User: The surface in question belongs to the RCK C-terminal domain-containing protein from Corallococcus, and a 115-residue nanobody covers a patch of it made of helix, strand and loop. What does that patch offer a binder? Both chains are numbered sequentially from their first residue, not by an antibody scheme.
Target sequence: MTRMPRVFLYNPFESDCIEDLIDRWIKAEVARGWTKELVRVRHGPDKPLDDLKPGDTLYIIGHGDVTPNRMVDRAASDGGTPEVLQPHELAARLLADGLTDRAITIKIYSCLAARGVLDSFATNAAIQIKLKCGSNAGMSCKFNIYGYDEIVSILVLNPQTGEYGKFVGELKQDVTGESDDTIELTTVKASSSRRLLVKKGFGFM
Starting nanobody: EVQLVESGGGLVQAGESLRLSCAASGSGLRVYAMGWYRQPPGKQREGVAAIILDEVTKYAESVKGRFAISKANAKNTVYLQMNSLRPEDTAVYYCKVLGPGRSYWGQGTQVTVSS

In silico complex, binder last:
């Protein structure tokens, strides 16, 4: 049997805010029976992404923001000043962390980040990642890059289905003003909102 | 300096087709992506279709299966083939070009679909 592909859960921020989401994702995977090999990594010295190998998947985890074209370390409801990454900053950080041109799958896992056609954070970030981390001055790459155009959950147990998975969420606004808005999980898998942004191959076309 | 020249708009009947084009030119121009946005009457501008790095196409859900984006690379020209047009496709259509460090907008072309 060949090596099983791994799933890297990557916090691109200096702050620890995303670590809580990664903790919950890993806990859910353990409860599901450890059906996938998860690797926890974060932005930092010593090239933490050097260990990516062909077939691995890289999840780049962050929050969407009402301000377009950026990813943040915390939801607006959490308060405080968020740490912000623009598309080019994320790509530069990935390069500095050791992301090179390898046959992997890259998933920009941030709510609503692929929504829109050209002005989405995920589209701009995917372009910058190819340009900085691809081969032949970004004219080719061995990786696919995806984004998500809906609200998406981390790995959770869905009470409606009794199954573990990643799901599309819906914002439920309280029109009475008596409680805060909430995110309710649907039974639709997050993969249904996944959009290809950069396709592996030669860019000589 | 970058120039965008849009063409192909007009008045058509529901069910008919139109083909929009947008030619981008400029000294030293690098084009990462090209696409189309539209602004229906009284509504906010919304994305319609894009082609990213000459390879990946992306469509708004409302136009999938009816619209097709393509690009003539030698000319930096993007086309939007719009089939099975509906009155709700009525809008000003704008070309957008994404380059290094900035993006560029066309001046827009009117598409009107009568029932």
């Amino acid at each position: 049997m060949t090596r099983m592909p791994r799933v890297f859960l990557y916090n691109p921020f200096e702050s620890d805010c995303i670590e809580d989401l990664i903790d919950r994702w890993i806990k859910a995977e353990v409860a599901r029976g450890w059906t996938k090999e998860l690797v926890r990594v974060r932005h930092g010295p010593d090239k933490p992404l050097d260990d990516l190998k062909p077939g691995d998947t890289l999840y780049i985890i962050g929050h969407g923001d009402v301000t377009p074209n950026r990813m943040v370390d915390r939801a607006a409801s959490d308060g405080g000043t968020p740490e912000v990454l623009q598309p080019h900053e994320l790509a530069a950080r990935l390069l500095a962390d050791g992301l090179t041109d390898r046959a992997i799958t890259i998933k920009i896992y941030s709510c609503l980040a692929a929504r829109g056609v050209l002005d989405s954070f995920a589209t701009n970030a995917a372009i910058q990642i190819k340009l900085k981390c691809g081969s032949n001055a970004g004219m080719s790459c061995k990786f696919n890059i995806y984004g998500y155009d809906e609200i998406v959950s981390i790995l959770v147990l869905n009470p409606q289905t009794g199954e573990y998975g990643k799901f599309v969420g819906e914002l439920k606004q309280d029109v009475t003003g008596e409680s805060d808005d909430t995110i309710e999980l649907t039974t639709v898998k997050a993969s249904s909102s996944r959009r290809l942004l950069v396709k592996k191959g030669f860019g000589f076309m | 300096e970058v120039q965008l020249v849009e063409s192909g708009g007009g008045l058509v009947q529901a069910g008919e087709s139109l083909r929009l084009s947008c030619a981008a030119s400029g000294s030293g121009l690098r084009v990462y992506a090209m696409g189309w946005y539209r602004q229906p009457p009284g509504k906010q501008r919304e994305g319609v279709a894009a082609i990213i790095l000459d390879e990946v196409t992306k469509y708004a859900e409302s136009v999938k299966g009816r619209f097709a984006i393509s690009k003539a690379n030698a000319k930096n020209t993007v086309y939007l083939q719009m089939n099975s047009l509906r009155p709700e496709d009525t809008a000003v259509y704008y070309c957008k070009v994404l380059g290094p460090g900035r993006s560029y907008w066309g001046q827009g072309t009117q598409v009107t679909v009568s029932s």

Expert: Mostly grease, edged with charge. A helix presents Thr123, Ile127, Lys130 and Leu131; a strand presents Arg195, Leu196, Leu197 and Val198; and the loop at Val117, Leu118 and Asp119 borders them. In the starting model, the binder's CDR2 does most of the work. Its Ile52 and Leu53 meet the helix, Val56 lies along the strand, and Lys58 hydrogen-bonds to the backbone of target Ala114 and Gly116. From CDR1, Tyr32 touches Ile127 and Leu131, while framework Tyr37 hydrogen-bonds around Leu118 and Asp119. Structures and outcomes here are all computed; nothing has been measured, so whether any design truly binds is unknown.

User: Start in CDR1, where the binder's Arg30 sits near the target helix. What does R30E do?

Expert: The design underperforms the incumbent in silico, so Arg30 stays. Arg30 makes only a light contact with target Leu131, and with Glu30 the model settles on no reliable pose. The mutation reverses a charge, but so slight a contact doesn't explain the drop.

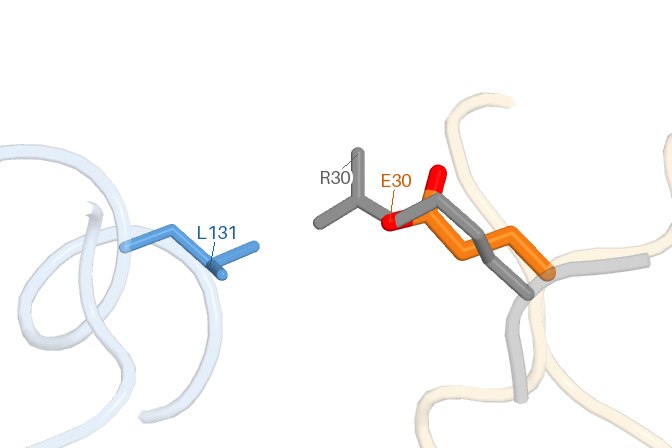
R30E, with the old side chain in gray, the new one in orange and the target's Leu131 in blue. Throughout, dashed lines are the polar contacts of just the one model drawn; some don't hold up in repeat predictions, and the text doesn't count them.

User: Now the far end of CDR2. The binder's Val56 lies along the target strand. What about V56K?

Expert: It underperforms in silico, and the incumbent is unchanged. Val56 nestles against target Leu196, Leu197, Val198 and Lys199. With Lys56 there is no trustworthy pose, hence no new contacts to compare. A likely reason is that a charged side chain suits this greasy strand less well than valine does.

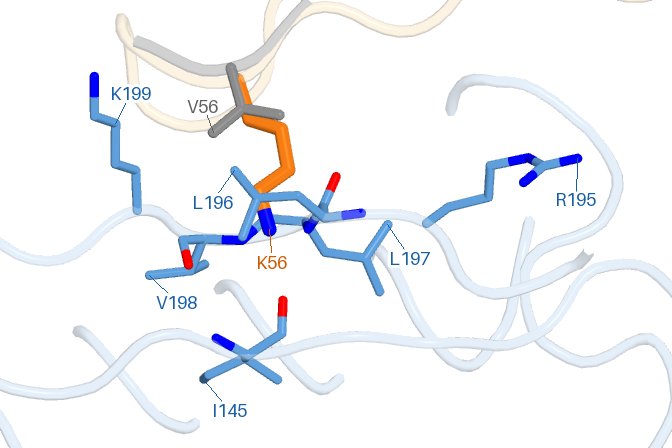
V56K, laid onto the earlier design's pose, beside target residues including Leu196, Leu197, Val198 and Lys199.

User: CDR3 contributes Lys96, next to the target's 117–119 loop. How does K96N fare?

Expert: K96N underperforms the incumbent in silico, and Lys96 is kept. The long lysine side chain lies against target Leu118; the model finds no dependable placement for Asn96. Asparagine is shorter, so it may simply reach less of the loop, though without a pose that remains a guess.

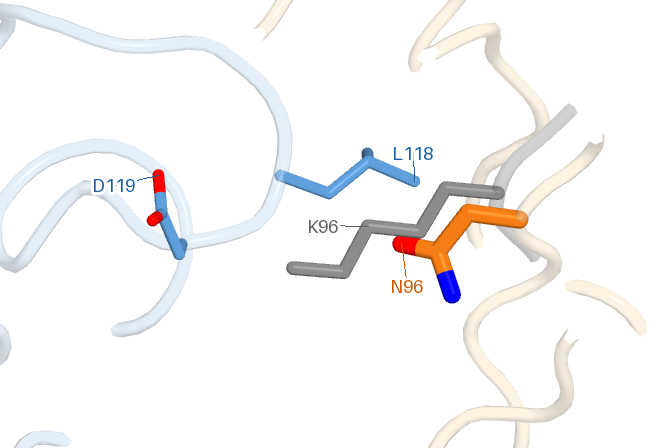
K96N, with the target's Leu118 and Asp119.

User: Back to CDR2, at the binder's Leu53, which faces the target helix. What does L53F change?

Expert: This design outperforms the incumbent in silico, and L53F is carried forward. Leu53 touches target Ile127 and Lys130; Phe53 keeps both and adds Leu131 and Val198, bridging helix and strand. The larger aromatic side chain probably covers more of the greasy surface. Elsewhere, Lys58 gains a hydrogen bond to target Thr123, while Tyr37 loses one to Asp119 and Lys96 drops its contact with Leu118. The predicted gain comes despite those losses.

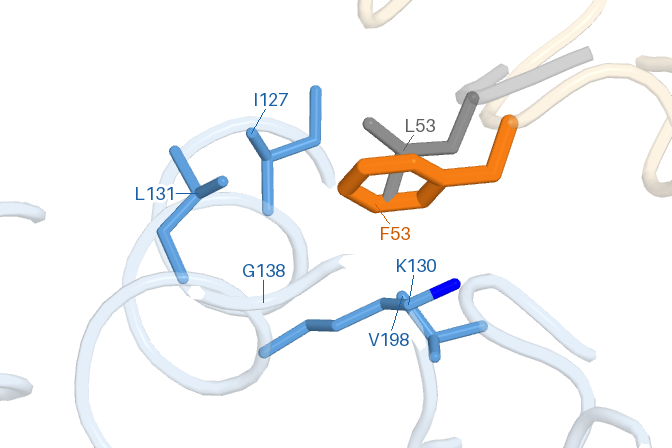
L53F, with target residues Ile127, Lys130, Leu131, Gly138 and Val198.

User: One residue earlier, the binder's Ile52 also meets the helix. With Phe53 in place, what happens with I52K?

Expert: I52K underperforms by a wide margin in silico, so Ile52 remains. In the incumbent, Ile52 rests on target Ile127. Lys52 yields no pose to rely on. Here the plain inference is polarity: a charged lysine replaces a greasy side chain that had a greasy partner.

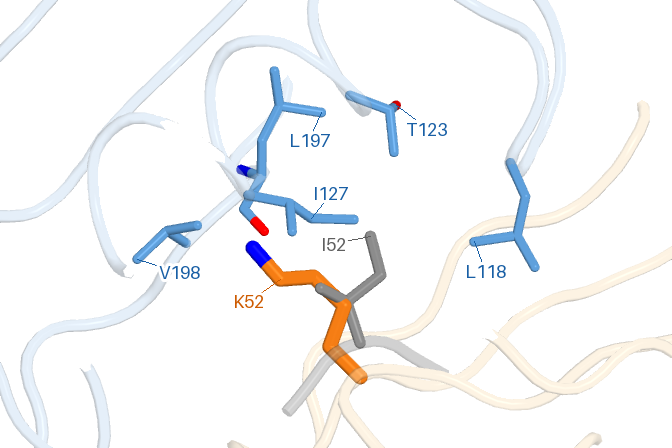
I52K, laid onto the earlier design's pose, with target residues Leu118, Thr123, Ile127, Leu197 and Val198.

User: The binder's Lys58, at the end of CDR2, has both hydrogen bonds and greasy neighbors. What does K58L do?

Expert: K58L outperforms the incumbent in silico and joins it. Lys58 hydrogen-bonds to the backbone of target Ala114 and Gly116 and to Thr123, while also lying against Val117 and Leu197. Leu58 gives up all three hydrogen bonds and keeps the two greasy contacts. Presumably leucine suits Val117 and Leu197 better than a charged side chain does, enough to offset the lost bonds. Two contacts also appear elsewhere: Tyr37 hydrogen-bonds to target Asp119, and Lys96 forms a salt bridge with the same residue.

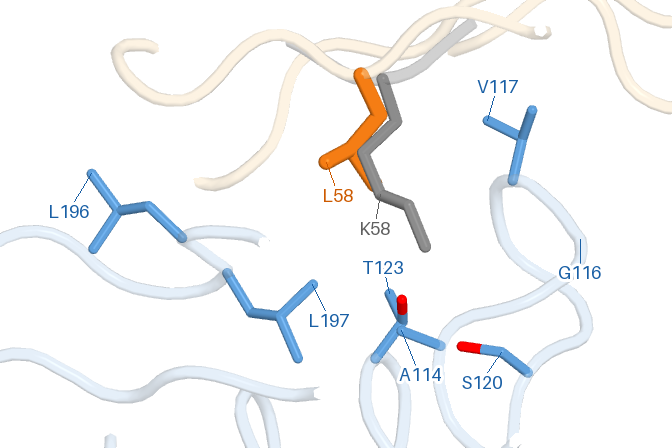
K58L, with target residues including Ala114, Gly116, Val117, Thr123 and Leu197.

User: Next, the binder's Asp54 in CDR2, beside the tail end of the target chain. What is the effect of D54G?

Expert: D54G outperforms the incumbent in silico, so Gly54 is carried forward. Asp54 sits against target Met205. Gly54, with no side chain beyond a hydrogen, only grazes Phe204 and Met205, but the binder's Ile51 now reaches Met205. The smaller residue may make room for that contact. The salt bridge between Lys96 and Asp119 disappears, yet the design still ranks higher, so that bridge doesn't track the predicted outcome here.

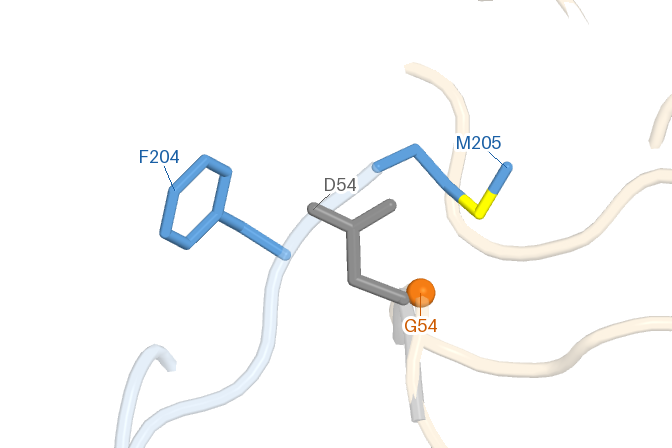
D54G, with the target's Phe204 and Met205.

User: The binder now has Phe53, Gly54 and Leu58. What if position 53 returns to leucine, F53L?

Expert: The reversal underperforms badly in silico, and Phe53 stays. In this incumbent, Phe53 covers target Ile127, Lys130, Leu131, Val198 and Gly203, and its backbone hydrogen-bonds to the backbone of Phe204. Leu53 retains the backbone bond but, among those side-chain contacts, only Lys130. Its smaller, non-aromatic side chain probably fills less of the site. Ile52 gains Thr123 and the Lys96–Asp119 salt bridge returns, but neither rescues the prediction.

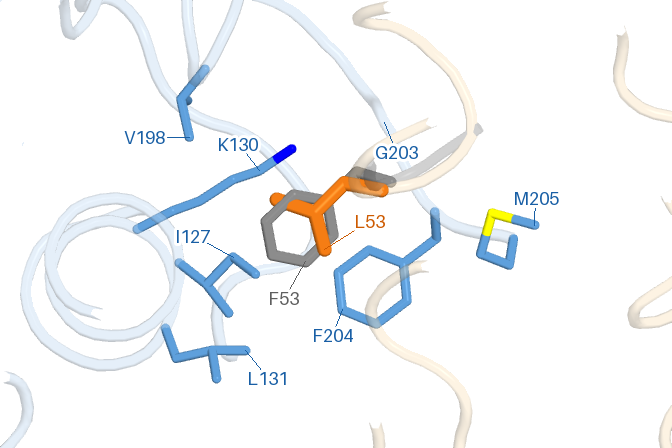
F53L, with target residues including Ile127, Lys130, Leu131, Val198, Gly203 and Phe204.

User: Ile51 of the binder now touches target Met205. How does the closely related I51V compare?

Expert: I51V matches the incumbent in silico, within what the ranking can separate, and isn't carried forward. Ile51 and Val51 both lie against Met205. The two side chains are greasy and similar in size, which plausibly makes them interchangeable here.

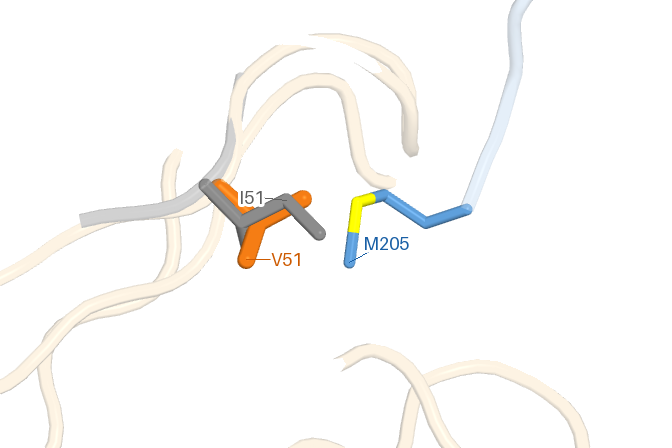
I51V, with the target's Met205.

User: Return to CDR1, where the binder's Tyr32 faces the target helix. What does Y32V do?

Expert: Y32V outperforms the incumbent in silico, and Val32 is adopted. Tyrosine and valine both touch target Ile127 and Leu131, so the direct contacts look alike. Perhaps valine, lacking the polar hydroxyl, is the better match for two greasy neighbors. The model also gains hydrogen bonds farther off: one from the Lys71 side chain to the backbone of target Phe204, and one from the Pro100 backbone to Gln128. The contacts don't show how position 32 would bring those about.

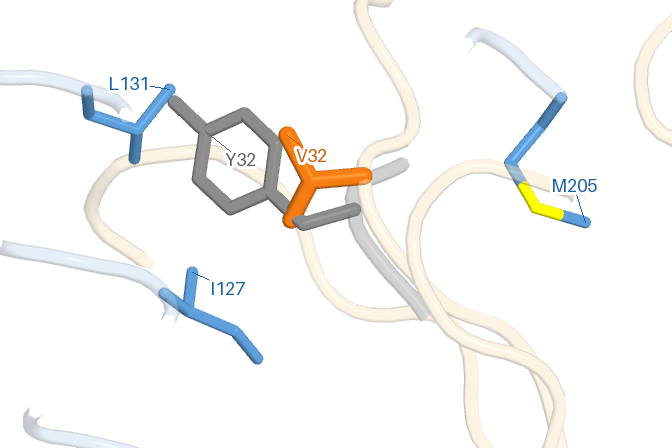
Y32V, with target residues Ile127, Leu131 and Met205.

User: On this Val32 incumbent, what about keeping an aromatic ring at position 53 but adding a hydroxyl, F53Y?

Expert: F53Y falls far short of the incumbent in silico, so phenylalanine remains. Tyr53 gains a side-chain hydrogen bond to the backbone of target Ile127 and still touches Ile127, Lys130 and Gly203. It loses Leu131 and Val198, along with the backbone bond to Phe204, and Ala50 of the binder no longer touches Val117. The added polar group seems a poor fit for this greasy site; its new hydrogen bond doesn't make up the difference.

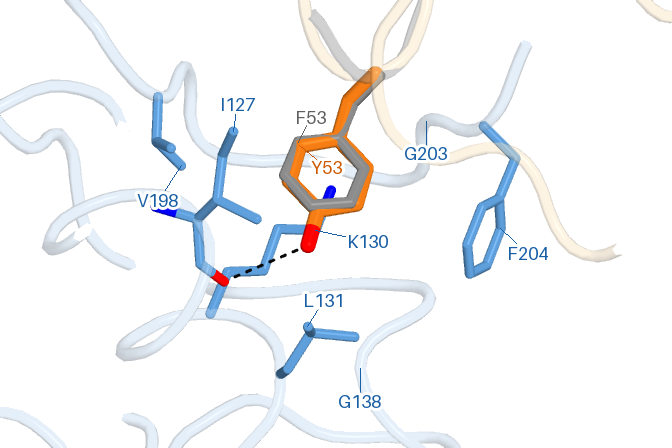
F53Y, with target residues including Ile127, Lys130, Leu131, Val198, Gly203 and Phe204.

User: The binder's Glu55 lies near the target's Lys199 and Lys200. What does the shorter acid, E55D, do there?

Expert: E55D performs on a par with the incumbent in silico, and Glu55 is retained. Glu55 brushes lightly against target Lys199, Lys200, Phe202 and Gly203, while Asp55 settles more firmly against Lys199 alone. Both carry a negative charge near basic target residues, which may be why the swap matters so little.

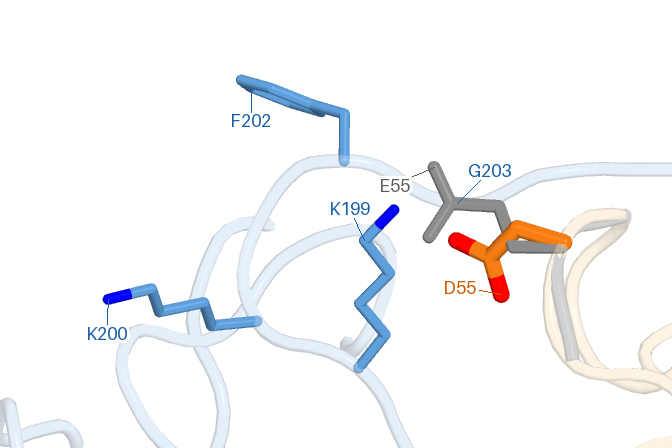
E55D, with target residues Lys199, Lys200, Phe202 and Gly203.

User: Position 51 of the binder accepted valine. What about proline, I51P?

Expert: I51P underperforms heavily in silico; Ile51 stays. The incumbent's Ile51 rests on target Met205, whereas Pro51 leaves the model without a credible pose. Proline is greasy too, so the likelier problem is its ring, which restricts the backbone in a way isoleucine and valine don't.

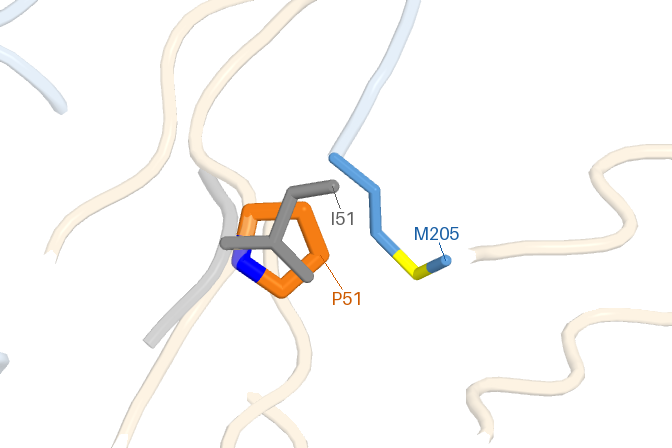
I51P, with the target's Met205.

User: And the binder's Ile52, against the helix: what does histidine do in I52H?

Expert: I52H trails the incumbent by a large margin in silico, and Ile52 is kept. As before, Ile52 contacts target Ile127, and His52 gives no placement that can be trusted. Histidine is more polar than isoleucine, so the reasoning that fits I52K fits here as well: this spot appears to want a greasy side chain.

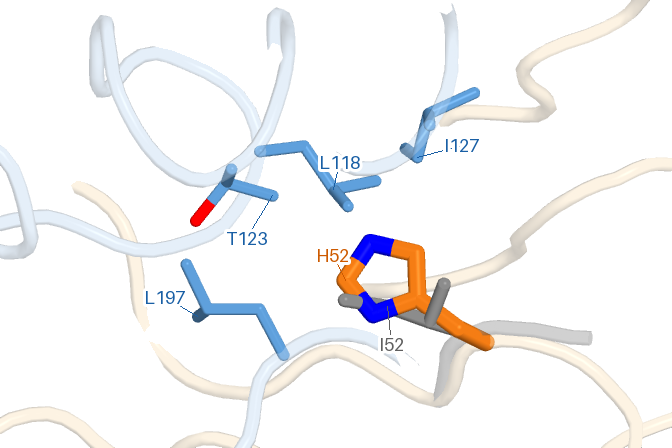
I52H, laid onto the earlier design's pose, with target residues Leu118, Thr123, Ile127 and Leu197.

User: At the binder's Glu55, what if the side chain is removed altogether, E55G?

Expert: E55G underperforms strongly in silico, leaving Glu55 in place. Gly55 has no lasting contact with the target. The losses spread: Ala50 lets go of Val117, and both Phe53 and Lys71 lose their hydrogen bonds to Phe204, while Ile52 gains only Leu118. Since aspartate holds level here and glycine doesn't, the missing acidic side chain is a reasonable suspect.

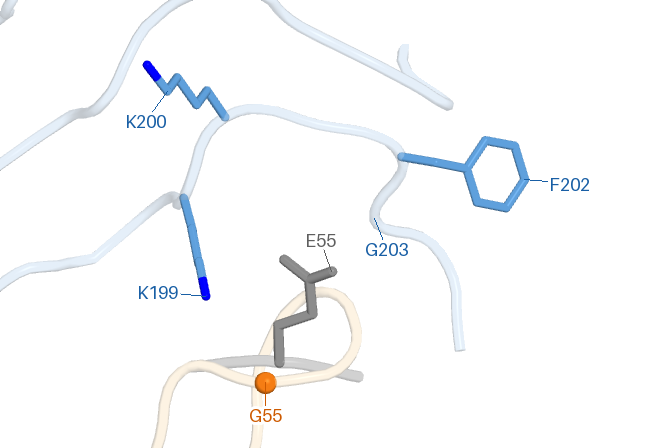
E55G, with target residues Lys199, Lys200, Phe202 and Gly203.

User: Gly54 of the binder sits by target Met205. What does a long, greasy side chain do there, in G54M?

Expert: G54M underperforms by a large margin in silico, so Gly54 stays. Met54 does gain a firm contact with target Met205, where Gly54 has only a faint one. In exchange, Ile51 and Lys71 both lose their contact with Met205, and Lys71 also loses its hydrogen bond to the Phe204 backbone. The bulk at position 54 probably crowds out its neighbors.

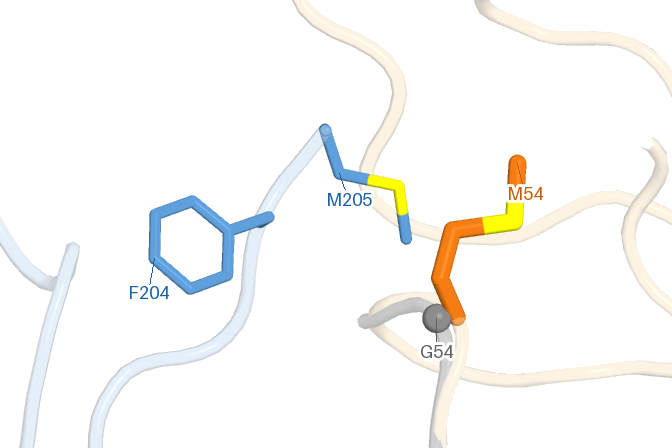
G54M, with the target's Phe204 and Met205.

User: Consider F53L again, this time with Val32 in the binder. Does the new background change the answer?

Expert: No: the design again underperforms by a wide margin in silico, and Phe53 is retained. Leu53 keeps target Lys130, Gly203 and the backbone bond to Phe204, but loses Ile127, Leu131 and Val198. Ala50 also loses Val117. As in the earlier background, leucine's smaller side chain likely covers too little of the greasy surface.

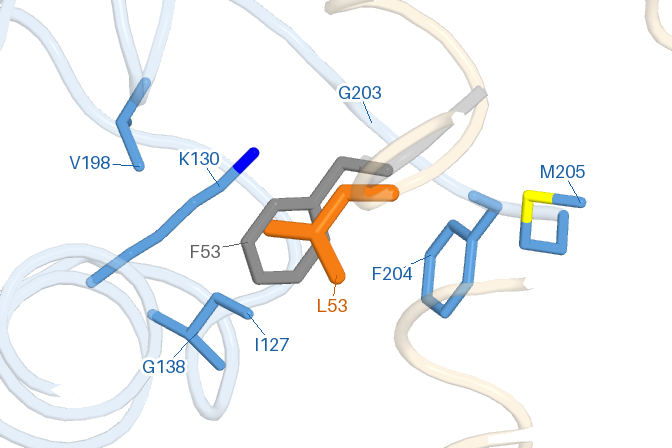
F53L in the Val32 background, with target residues including Ile127, Lys130, Val198, Gly203 and Phe204.

User: Which design stands as the best, and how does it compare with the start?

Expert: It is the incumbent with four mutations, Y32V, L53F, D54G and K58L, and it outperforms the starting design by a wide margin in silico. Its modelled interface is a confident one. Phe53 spans helix and strand, Val56 and Leu58 cover the greasy strand, and Ile51, Val31 and Met34 gather around target Met205. Arg30 now hydrogen-bonds to the backbone of Ala137.
Final nanobody: EVQLVESGGGLVQAGESLRLSCAASGSGLRVVAMGWYRQPPGKQREGVAAIIFGEVTLYAESVKGRFAISKANAKNTVYLQMNSLRPEDTAVYYCKVLGPGRSYWGQGTQVTVSS

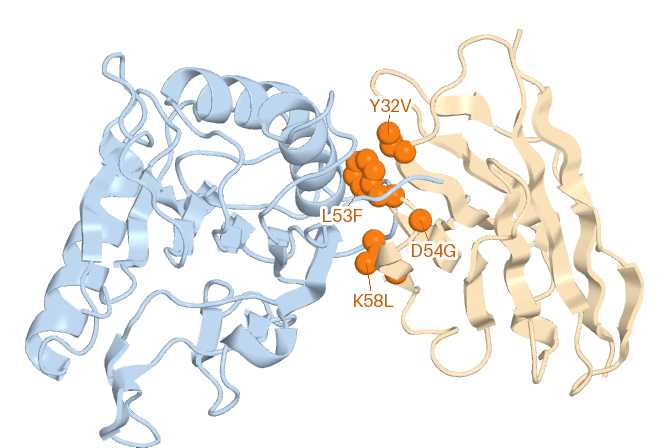
The whole final complex, with the target in pale blue, the binder in pale orange and the side chains that differ from the start as orange spheres.

User: So what does this target want from a binder?

Expert: The predictions favor a greasy CDR2 with one large aromatic at its center. Position 53 is the clearest case: phenylalanine ranks above leucine in every background tried, and above tyrosine, so it pays to have both size and a ring without a hydroxyl. Position 52 calls for a greasy side chain such as isoleucine against target Ile127; lysine and histidine both fare much worse. Valine at 56 and leucine at 58 suit the strand better than lysine does, even though Lys58 made hydrogen bonds. In CDR1, valine is preferred to tyrosine at 32, for reasons the contacts only partly show.

Around target Met205, position 51 takes isoleucine or valine but not proline, and position 54 should stay small: glycine ranks above both aspartate and methionine. Position 55 favors an acid, glutamate or aspartate, near the target's lysines, and glycine there is best avoided. Keeping Arg30 rather than glutamate, and Lys96 rather than asparagine, is also favored, but each rests on a single comparison in the starting background with no reliable pose for the variant. The broader lesson is that an added contact or hydrogen bond isn't a gain in itself: Tyr53 and Met54 each make one, and both designs are predicted to do worse because of what is lost around them, or so the contacts suggest.